Changing an antibody Fv against a bacterial methyltransferase

The target is a bacterial methylated-DNA--[protein]-cysteine S-methyltransferase.

Target sequence: MNSLSARIIEAVRSVPYGSVATYGDIAFLAGHPKAARRVARLLHSSSASLQLPWHRVVGSQGKILLKGAGFDEQKRRLQAEGVIVDTQGRIDLELYRAKSADEGPLI

Starting Fv, numbered sequentially along each chain: VH: QVQLQESGPGLVEPSGTLSLTCAVSGGFDSDFITWTWVRQTPGTGLEWIGEIDDDESTDYNPSLKSRVTISVDKSKNQFSLKLSSVIAADTAAYYCARFDLGFNGENYWGQGTLVTVSS VL: DIQMTQSPSSLSASVGDRVSITCRASQNIEKLLNWYQQKPGKAPKLLINAASNLQSGVPSRVSGSGSGTDFTLTISSLQSEDFATYYCQQIDDDPITFGQGTKVEIK

Here is the predicted structure of the unmutated complex.
């Protein structure tokens, strides 16, 4: 991988069906742990064209950060994957955060 | 309904500090945004100065980083720019802006304010 | 820093003309490119985000295309309100940078 954007794309694609990662988790996996803002820019400008599973990326406390129609669509997609999303848009990271082969969170 | 308005002195002496405030109405307390300063001259065009997010994490243009501070005052619904040790080349129109980071995220700009650096 | 090179720097056109403005990035920025319109004495107005996504209220005669390093803004039938300066902006990497602008003038 030769660019930060390419590494972010790869990291997002690695989040399994029915799991979530935070923007910070993706930044860490991409090798730039302080680049969470760039992860958000990439996902929210380019996910449709790149067919990324953007819905699997949430805020640091398991909260859906998108507003309006984006909130509704993210919640809908996560629920379709069996992820419980509460009325405030929060997801239990203990239960749903993507894990390595050694069972820890990605970060 | 989000509206941004720059304020501050329009004239700054060389080596002084440029200090601007952006007052925000209609939606200050929002997740997933950046508060941004951009400046513009006919010679250099549009130049991003830096930004601060809702966690108060800052990023600055490396060309200005040693002289720039961006801060937020949530109690006043304001964010600010300080640029120290100014020179004539810092003469520009200064804009504050809010950039929403969501899908098709909107951005909102102030009207701009001219700051002149002259002796 | 990612350099954004616009061409042409200015153009003259008549109402009804089709105009195209190009923007080249010094490295691959995926689709992390915005287009702005600016009229004298006014702040820039976002027209297009993510290379091709039209902002609300922007007429359909305005379109954007491209990915990677080469991007184009097209106005299919120029109207009197389209005489302005246009800027591209990359948001892939800090510092965020703009093209030098293209002034579209009445012929």
């Amino acid at each position: 991988m030769n660019s930060l954007s390419a590494r972010i794309i790869e990291a997002v694609r690695s989040v399994p069906y029915g799991s979530v990662a935070t923007y910070g988790d993706i930044a860490f996996l991409a090798g730039h742990p302080k680049a969470a803002r760039r992860v958000a820019r990439l996902l929210h400008s380019s996910s449709a064209s790149l067919q990324l599973p953007w819905h699997r990326v949430v805020g640091s406390q398991g909260k859906i950060l998108l507003k309006g129609a984006g909130f509704d669509e993210q919640k809908r997609r996560l629920q379709a994957e069996g992820v419980i999303v509460d009325t405030q848009g929060r997801i239990d990271l203990e239960l749903y955060r993507a894990k390595s082969a050694d069972e820890g969170p990605l970060i | 309904q989000v509206q941004l308005q720059e304020s501050g002195p329009g004239l700054v002496e060389p080596s002084g500090t440029l200090s601007l405030t952006c007052a925000v109405s209609g939606g200050f307390d929002s997740d997933f945004i950046t508060w941004t300063w951009v400046r513009q001259t006919p010679g250099t065009g549009l130049e991003w100065i830096g930004e601060i997010d809702d966690d108060e994490s800052t990023d600055y243009n490396p060309s200005l980083k040693s002289r720039v501070t961006i801060s937020v005052d949530k109690s006043k619904n304001q964010f600010s720019l300080k640029l120290s040790s100014v020179i004539a080349a810092d003469t520009a129109a200064y804009y504050c802006a809010r950039f929403d980071l969501g899908f098709n995220g909107e951005n909102y700009w102030g009207q701009g304010t001219l700051v002149t650096v002259s002796s | 820093d990612i350099q954004m090179t616009q061409s042409p720097s200015s153009l003259s056109a008549s109402v009804g003309d089709r105009v195209s403005i190009t923007c080249r990035a010094s490295q691959n920025i995926e689709k992390l490119l915005n287009w702005y319109q600016q009229k004298p004495g006014k702040a820039p107005k976002l027209l297009i985000n993510a290379a091709s996504n039209l902002q609300s209220g922007v007429p359909s005669r305005v379109s954007g295309s491209g990915s990677g390093t080469d991007f184009t803004l097209t106005i299919s039938s120029l109207q009197s309100e389209d005489f302005a300066t246009y800027y591209c902006q990359q948001i892939d990497d800090d510092p965020i940078t703009f093209g030098q602008g293209t002034k579209v003038e009445i012929k």

All structures and binding outcomes here are computed predictions, not measurements.

The first design is heavy-chain F32→L + D55→E. F32, in CDR-H1, rests against target Y23, A40, H44, L65 and L66, while D55, in CDR-H2, has no stable partner. The pair makes predicted binding stronger and becomes the baseline. L32 keeps target H44, L65 and L66, E55 grazes target S60, and heavy-chain D31 and L101 gain packing. Leucine may let the loops settle closer, but neither change is tested alone.

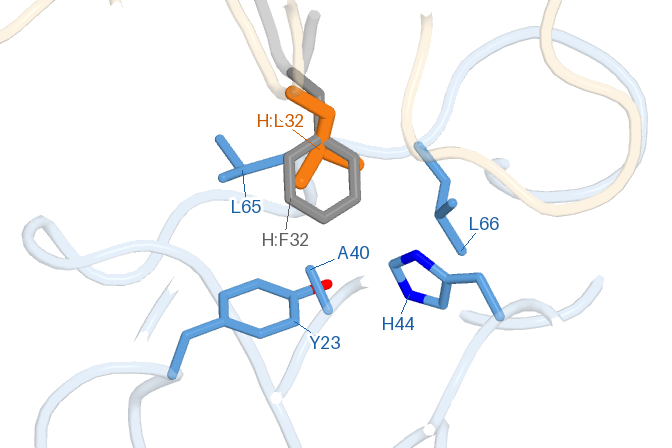
Heavy-chain F32→L, old side chain gray and new orange, with target Y23, H44, L65 and L66 in blue. In every panel, a dashed line is a polar contact in that particular model; the text counts only contacts that most of the models share.

Light-chain D92→E lengthens a CDR-L3 acid that hydrogen-bonds to target S5 and holds target R38 by a salt bridge and a backbone hydrogen bond. The predicted outlook is neutral, so the baseline stays. Glutamate keeps both hydrogen bonds without the salt bridge, suggesting that this bridge is dispensable.

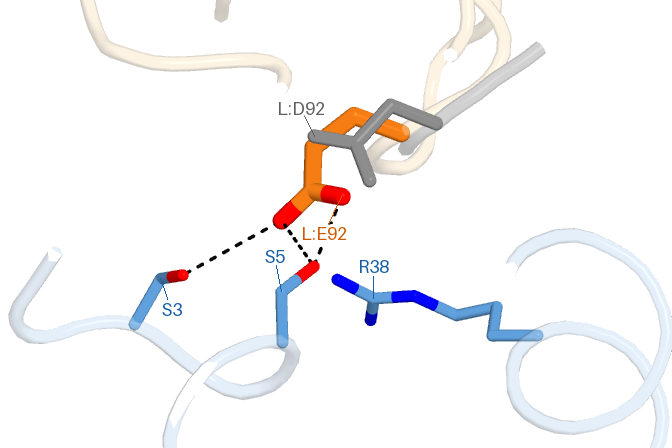
Light-chain D92→E with target S3, S5 and R38.

Light-chain A50→F enlarges a CDR-L2 residue lying against target S45. The variant is modelled as a badly compromised binder. The ring reaches target R41 and H44 too, but the Fv shifts and heavy-chain D31 loses its salt bridges. There is probably too little room for a ring.

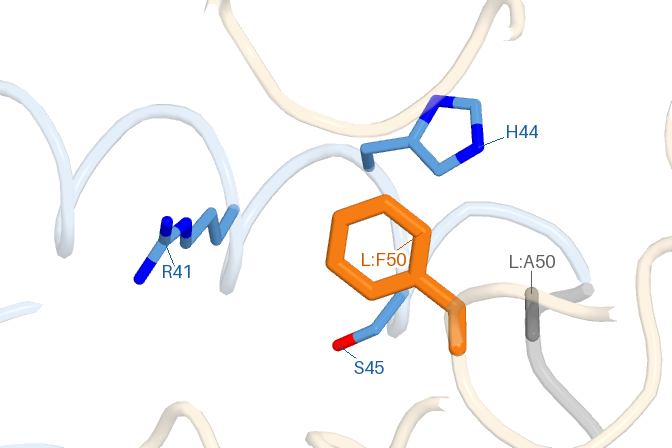
Light-chain A50→F with target R41, H44 and S45.

Heavy-chain L32→G + E55→D removes the side chain touching target H44, L65 and L66 and shortens the acid near target S60. Predicted affinity falls sharply. The Fv cannot be placed reliably, leaving no contacts to interpret. Lost hydrophobic packing and a floppier loop are plausible causes, though glycine is not tested separately.

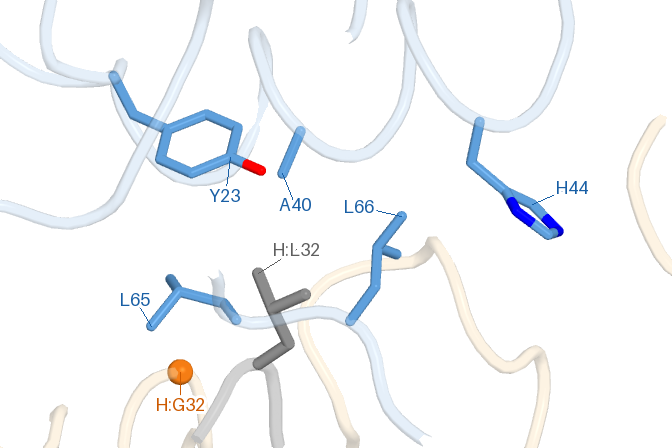
Heavy-chain L32→G with target Y23, H44, L65 and L66.

In heavy-chain D53→N + G102→Y, the original aspartate forms a salt bridge with target R37, and the CDR-H3 glycine skims target H44 and L66. Swapping these in is expected to leave a far weaker binder. No dependable pose emerges, and lost charge, added bulk or both could be responsible.

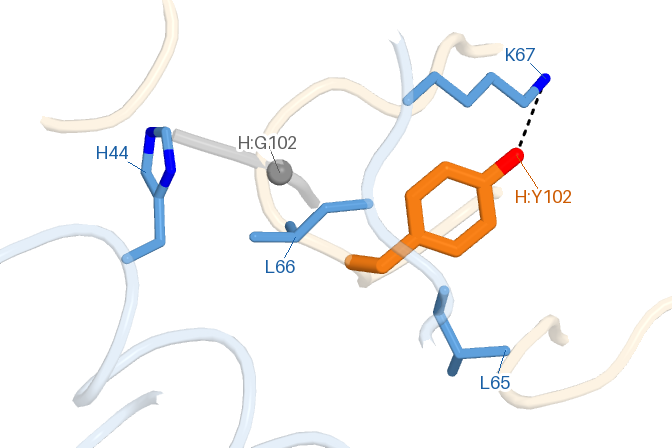
Heavy-chain G102→Y with target H44, L65, L66 and K67.

Light-chain D92→Q neutralizes the acid holding target S5 and R38. The complex is predicted to bind less tightly than the baseline. Glutamine keeps only the hydrogen bond to S5. Since similarly sized glutamate is tolerated, negative charge near R38 seems to matter more than length.

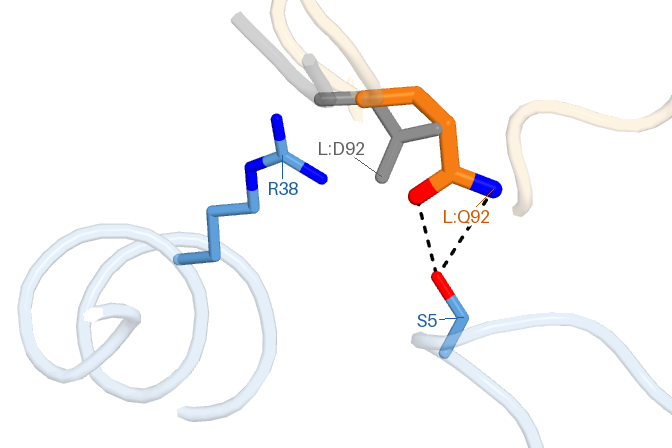
Light-chain D92→Q with target S5 and R38.

Heavy-chain T34→A trims a CDR-H1 residue pressed against target R37. This makes predicted binding stronger and joins the baseline. Alanine only brushes target R37 and R41, while heavy-chain L32 gains target Y23 and light-chain N28 and E30 reach target M1. The extra room may let the Fv seat better, even though light-chain D94 loses its salt bridge to R41.

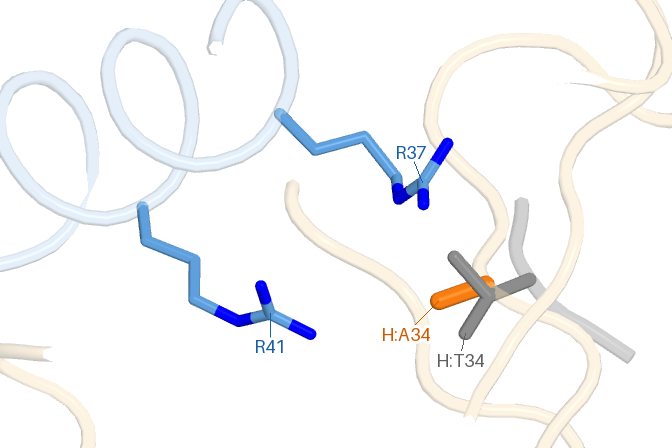
Heavy-chain T34→A with target R37 and R41.

Light-chain L32→F alters a CDR-L1 leucine lying on R41 and L42 of a target helix. The predicted outlook is strongly negative. Phenylalanine retains only L42, and heavy-chain D29 and D31 lose salt bridges to target K67 and K63, respectively. A poorly fitting ring may disturb how both chains sit.

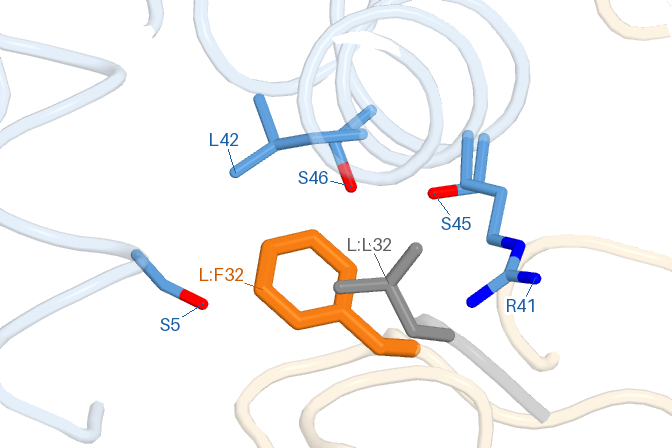
Light-chain L32→F with target R41, L42 and S45.

Heavy-chain D53→N + light-chain I29→K changes a salt-bridge partner of target R37 and a CDR-L1 residue with no lasting target contact. The variant behaves in prediction as a severely compromised binder. N53 hardly reaches R37, K29 finds no partner, and the Fv moves. Lost charge could explain this, as could lysine disturbing its own loop.

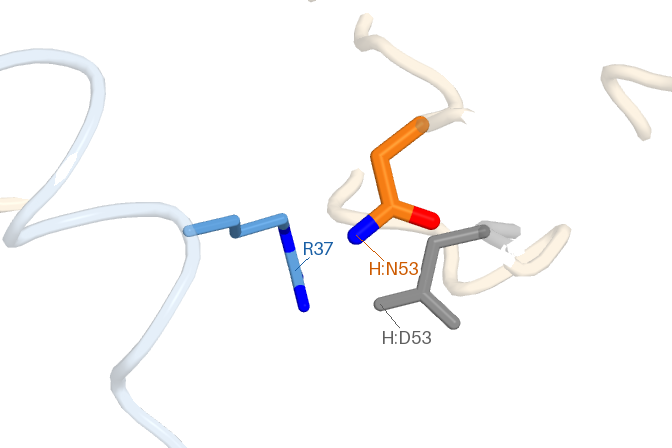
Heavy-chain D53→N with target R37.

Heavy-chain F103→H modifies the CDR-H3 ring nestled against target H44, W54 and L66. Computed affinity falls. Histidine keeps these neighbors and adds a hydrogen bond to H44, but that target residue loses its packing with heavy-chain L32 and its backbone hydrogen bond with heavy-chain L101. The patch seems to prefer a nonpolar ring.

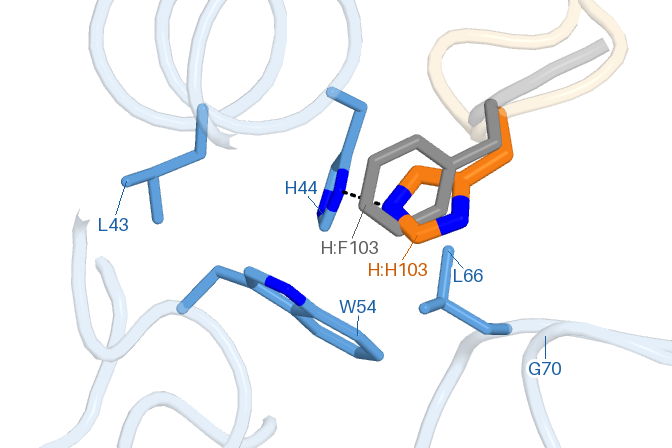
Heavy-chain F103→H with target H44, W54 and L66.

Heavy-chain D31→W replaces a CDR-H1 acid that pairs with target K63 and K67 and touches target L65. The swap is expected to leave a weaker binder. Tryptophan still meets L65 but cannot form salt bridges, and its bulk apparently does not make up for them.

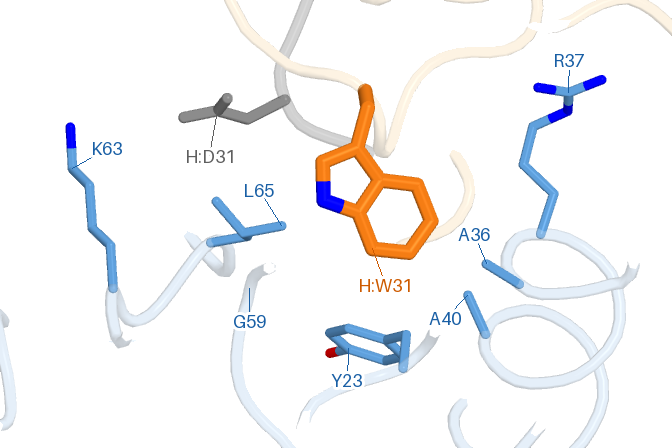
Heavy-chain D31→W with target Y23, K63 and L65.

Light-chain N28→F changes a CDR-L1 residue that lies against target M1, with a hydrogen bond between their backbones. The complex is predicted to bind more tightly and becomes the baseline. Phenylalanine keeps the packing without that bond, and light-chain E30 gains hydrogen bonds to target S46 and S49 and contact with target L50. The ring probably suits the greasy methionine and may help position the loop.

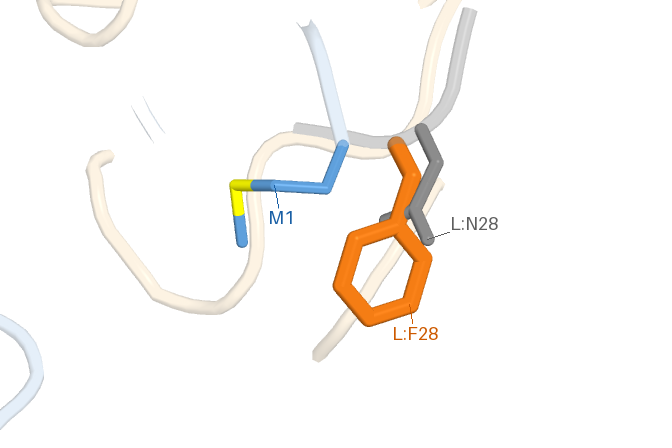
Light-chain N28→F with target M1.

Light-chain D92→Q is tried on this baseline, where the aspartate hydrogen-bonds to target N2 and S5 and has a backbone hydrogen bond with target R38. The change makes predicted binding much weaker. Glutamine merely grazes R38, and heavy-chain D31 trades its salt bridges for hydrogen bonds to target S60. The acid at 92 appears to help anchor the whole Fv.

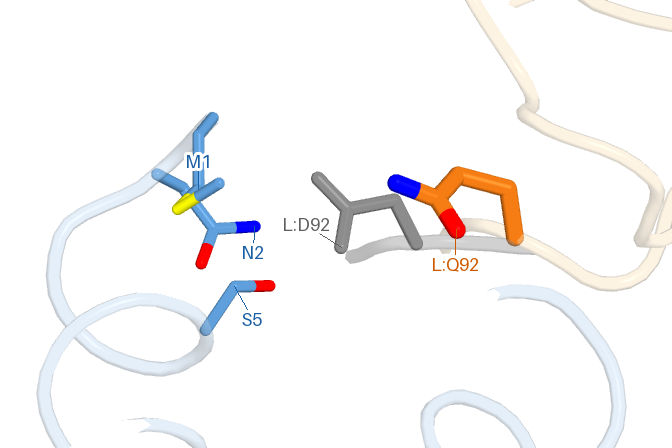
Light-chain D92→Q with target M1, N2 and S5.

Light-chain K31→N + I91→Q replaces residues resting on target S49 and R41, respectively. The computed outlook is strongly negative. N31 hydrogen-bonds to target S46 and Q91 still meets R41, but heavy-chain D59 loses its salt bridge to target R37, and heavy-chain L32 and L101 lose contacts with target H44. Those distant losses may explain the drop, which cannot be assigned to either change.

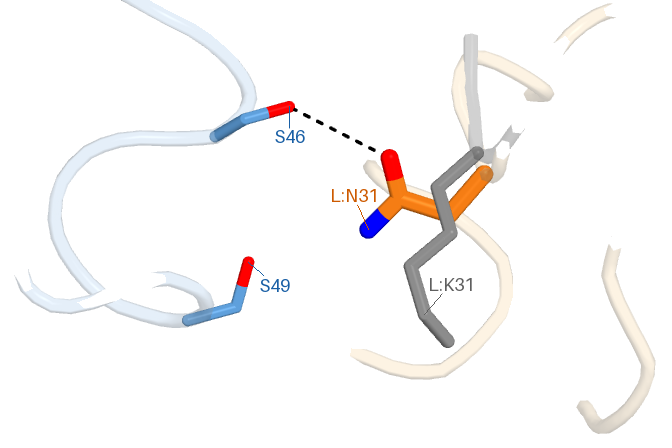
Light-chain K31→N with target S46 and S49, the old binder overlaid on the new pose.

Heavy-chain D53→N + light-chain L32→I alters the acid paired with target R37 and the leucine touching target R41, L42 and S45. The variant is modelled as a much poorer binder. N53 scarcely contacts R37, and I32 keeps only L42. Lost charge and different branching could both contribute.

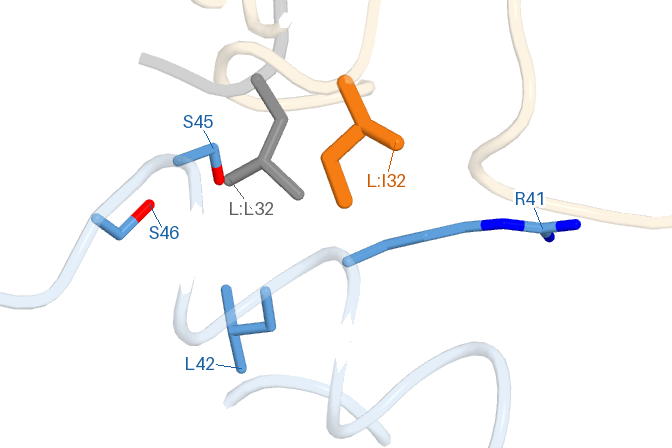
Light-chain L32→I with target R41, L42, S45 and S46.

In heavy-chain L32→I + light-chain L32→H, the first leucine covers target Y23, H44, L65 and L66, and the second covers target R41, L42 and S45. Predicted affinity falls steeply. The Fv shifts, leaving I32 on target Y23, R37 and L65, and H32 on L42 alone. Leucine's shape probably matters at one or both sites.

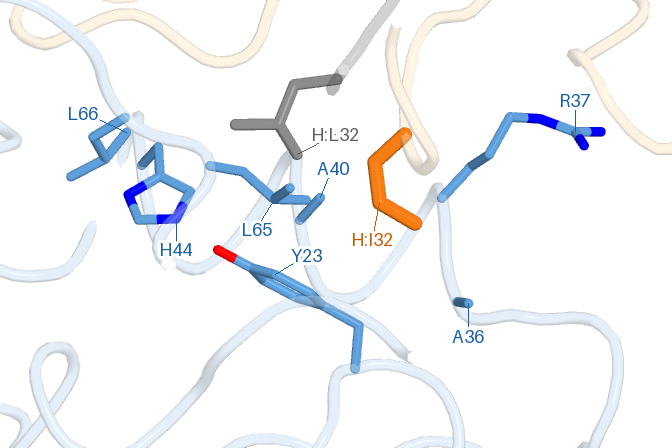
Heavy-chain L32→I with target Y23, R37, H44, L65 and L66.

Heavy-chain S57→E changes a CDR-H2 residue that has a backbone hydrogen bond with target R37. The swap is expected to leave an equally good binder, and the baseline stays. The bond persists and no salt bridge appears, perhaps because other acids already surround R37.

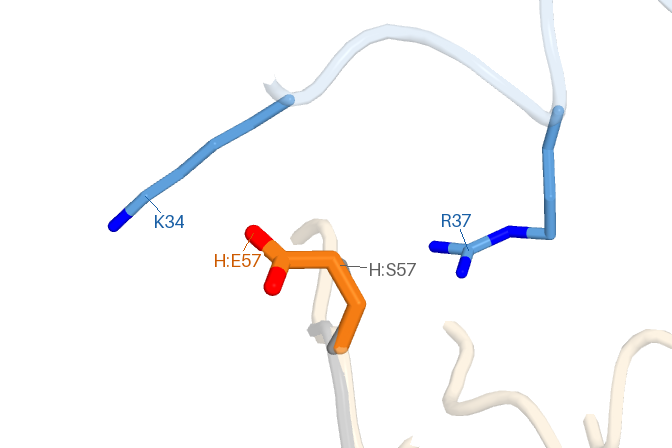
Heavy-chain S57→E with target K34 and R37.

Heavy-chain D31→S + F103→P replaces the acid contacting target K63, L65 and K67 and the ring against target H44, W54 and L66. The complex is predicted to bind less tightly than the baseline. Serine only skims L65 and K67, while proline keeps H44 and L66 but misses W54. Lost salt bridges, reduced packing or both are likely causes.

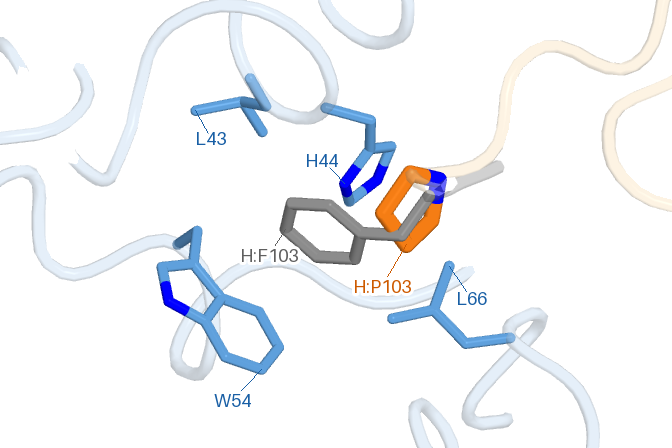
Heavy-chain F103→P with target L43, H44, W54 and L66.

The best design carries heavy-chain F32→L + T34→A + D55→E and light-chain N28→F. It is predicted to bind far better than the starting Fv, with a confidently modelled interface.

Final sequence: VH: QVQLQESGPGLVEPSGTLSLTCAVSGGFDSDLIAWTWVRQTPGTGLEWIGEIDDEESTDYNPSLKSRVTISVDKSKNQFSLKLSSVIAADTAAYYCARFDLGFNGENYWGQGTLVTVSS VL: DIQMTQSPSSLSASVGDRVSITCRASQFIEKLLNWYQQKPGKAPKLLINAASNLQSGVPSRVSGSGSGTDFTLTISSLQSEDFATYYCQQIDDDPITFGQGTKVEIK

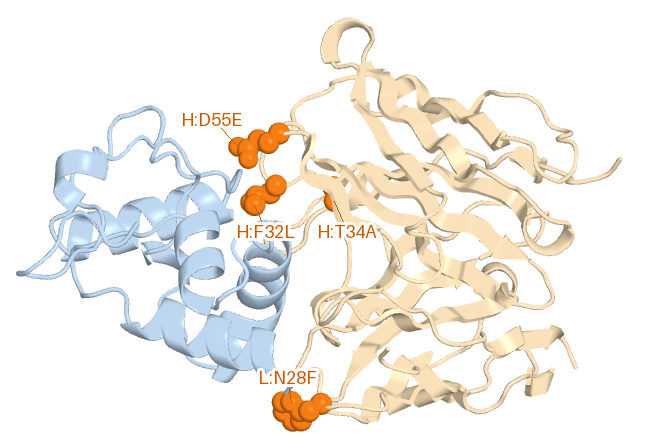
The final complex, target pale blue and binder pale orange, with side chains that differ from the start as orange spheres.

Against this target, the predictions favor acids facing the basic residues: heavy-chain E51, D53 and D59 around target R37, heavy-chain D31 at target K63 and K67, and light-chain D92 and D93 near target R38. Glutamate also serves at light-chain 92, while an extra acid at heavy-chain 57 adds nothing. The case for D53 is less direct, since it is only changed alongside other residues.

They also favor well-fitted nonpolar side chains: heavy-chain L32 and F103 around target H44 and L66, light-chain L32 on target R41 and L42, and light-chain F28 on target M1, with small residues at heavy-chain 34 and light-chain 50. They argue against removing the charge at heavy-chain 31 or light-chain 92, putting rings at light-chain 32 or 50, and making heavy-chain 103 polar.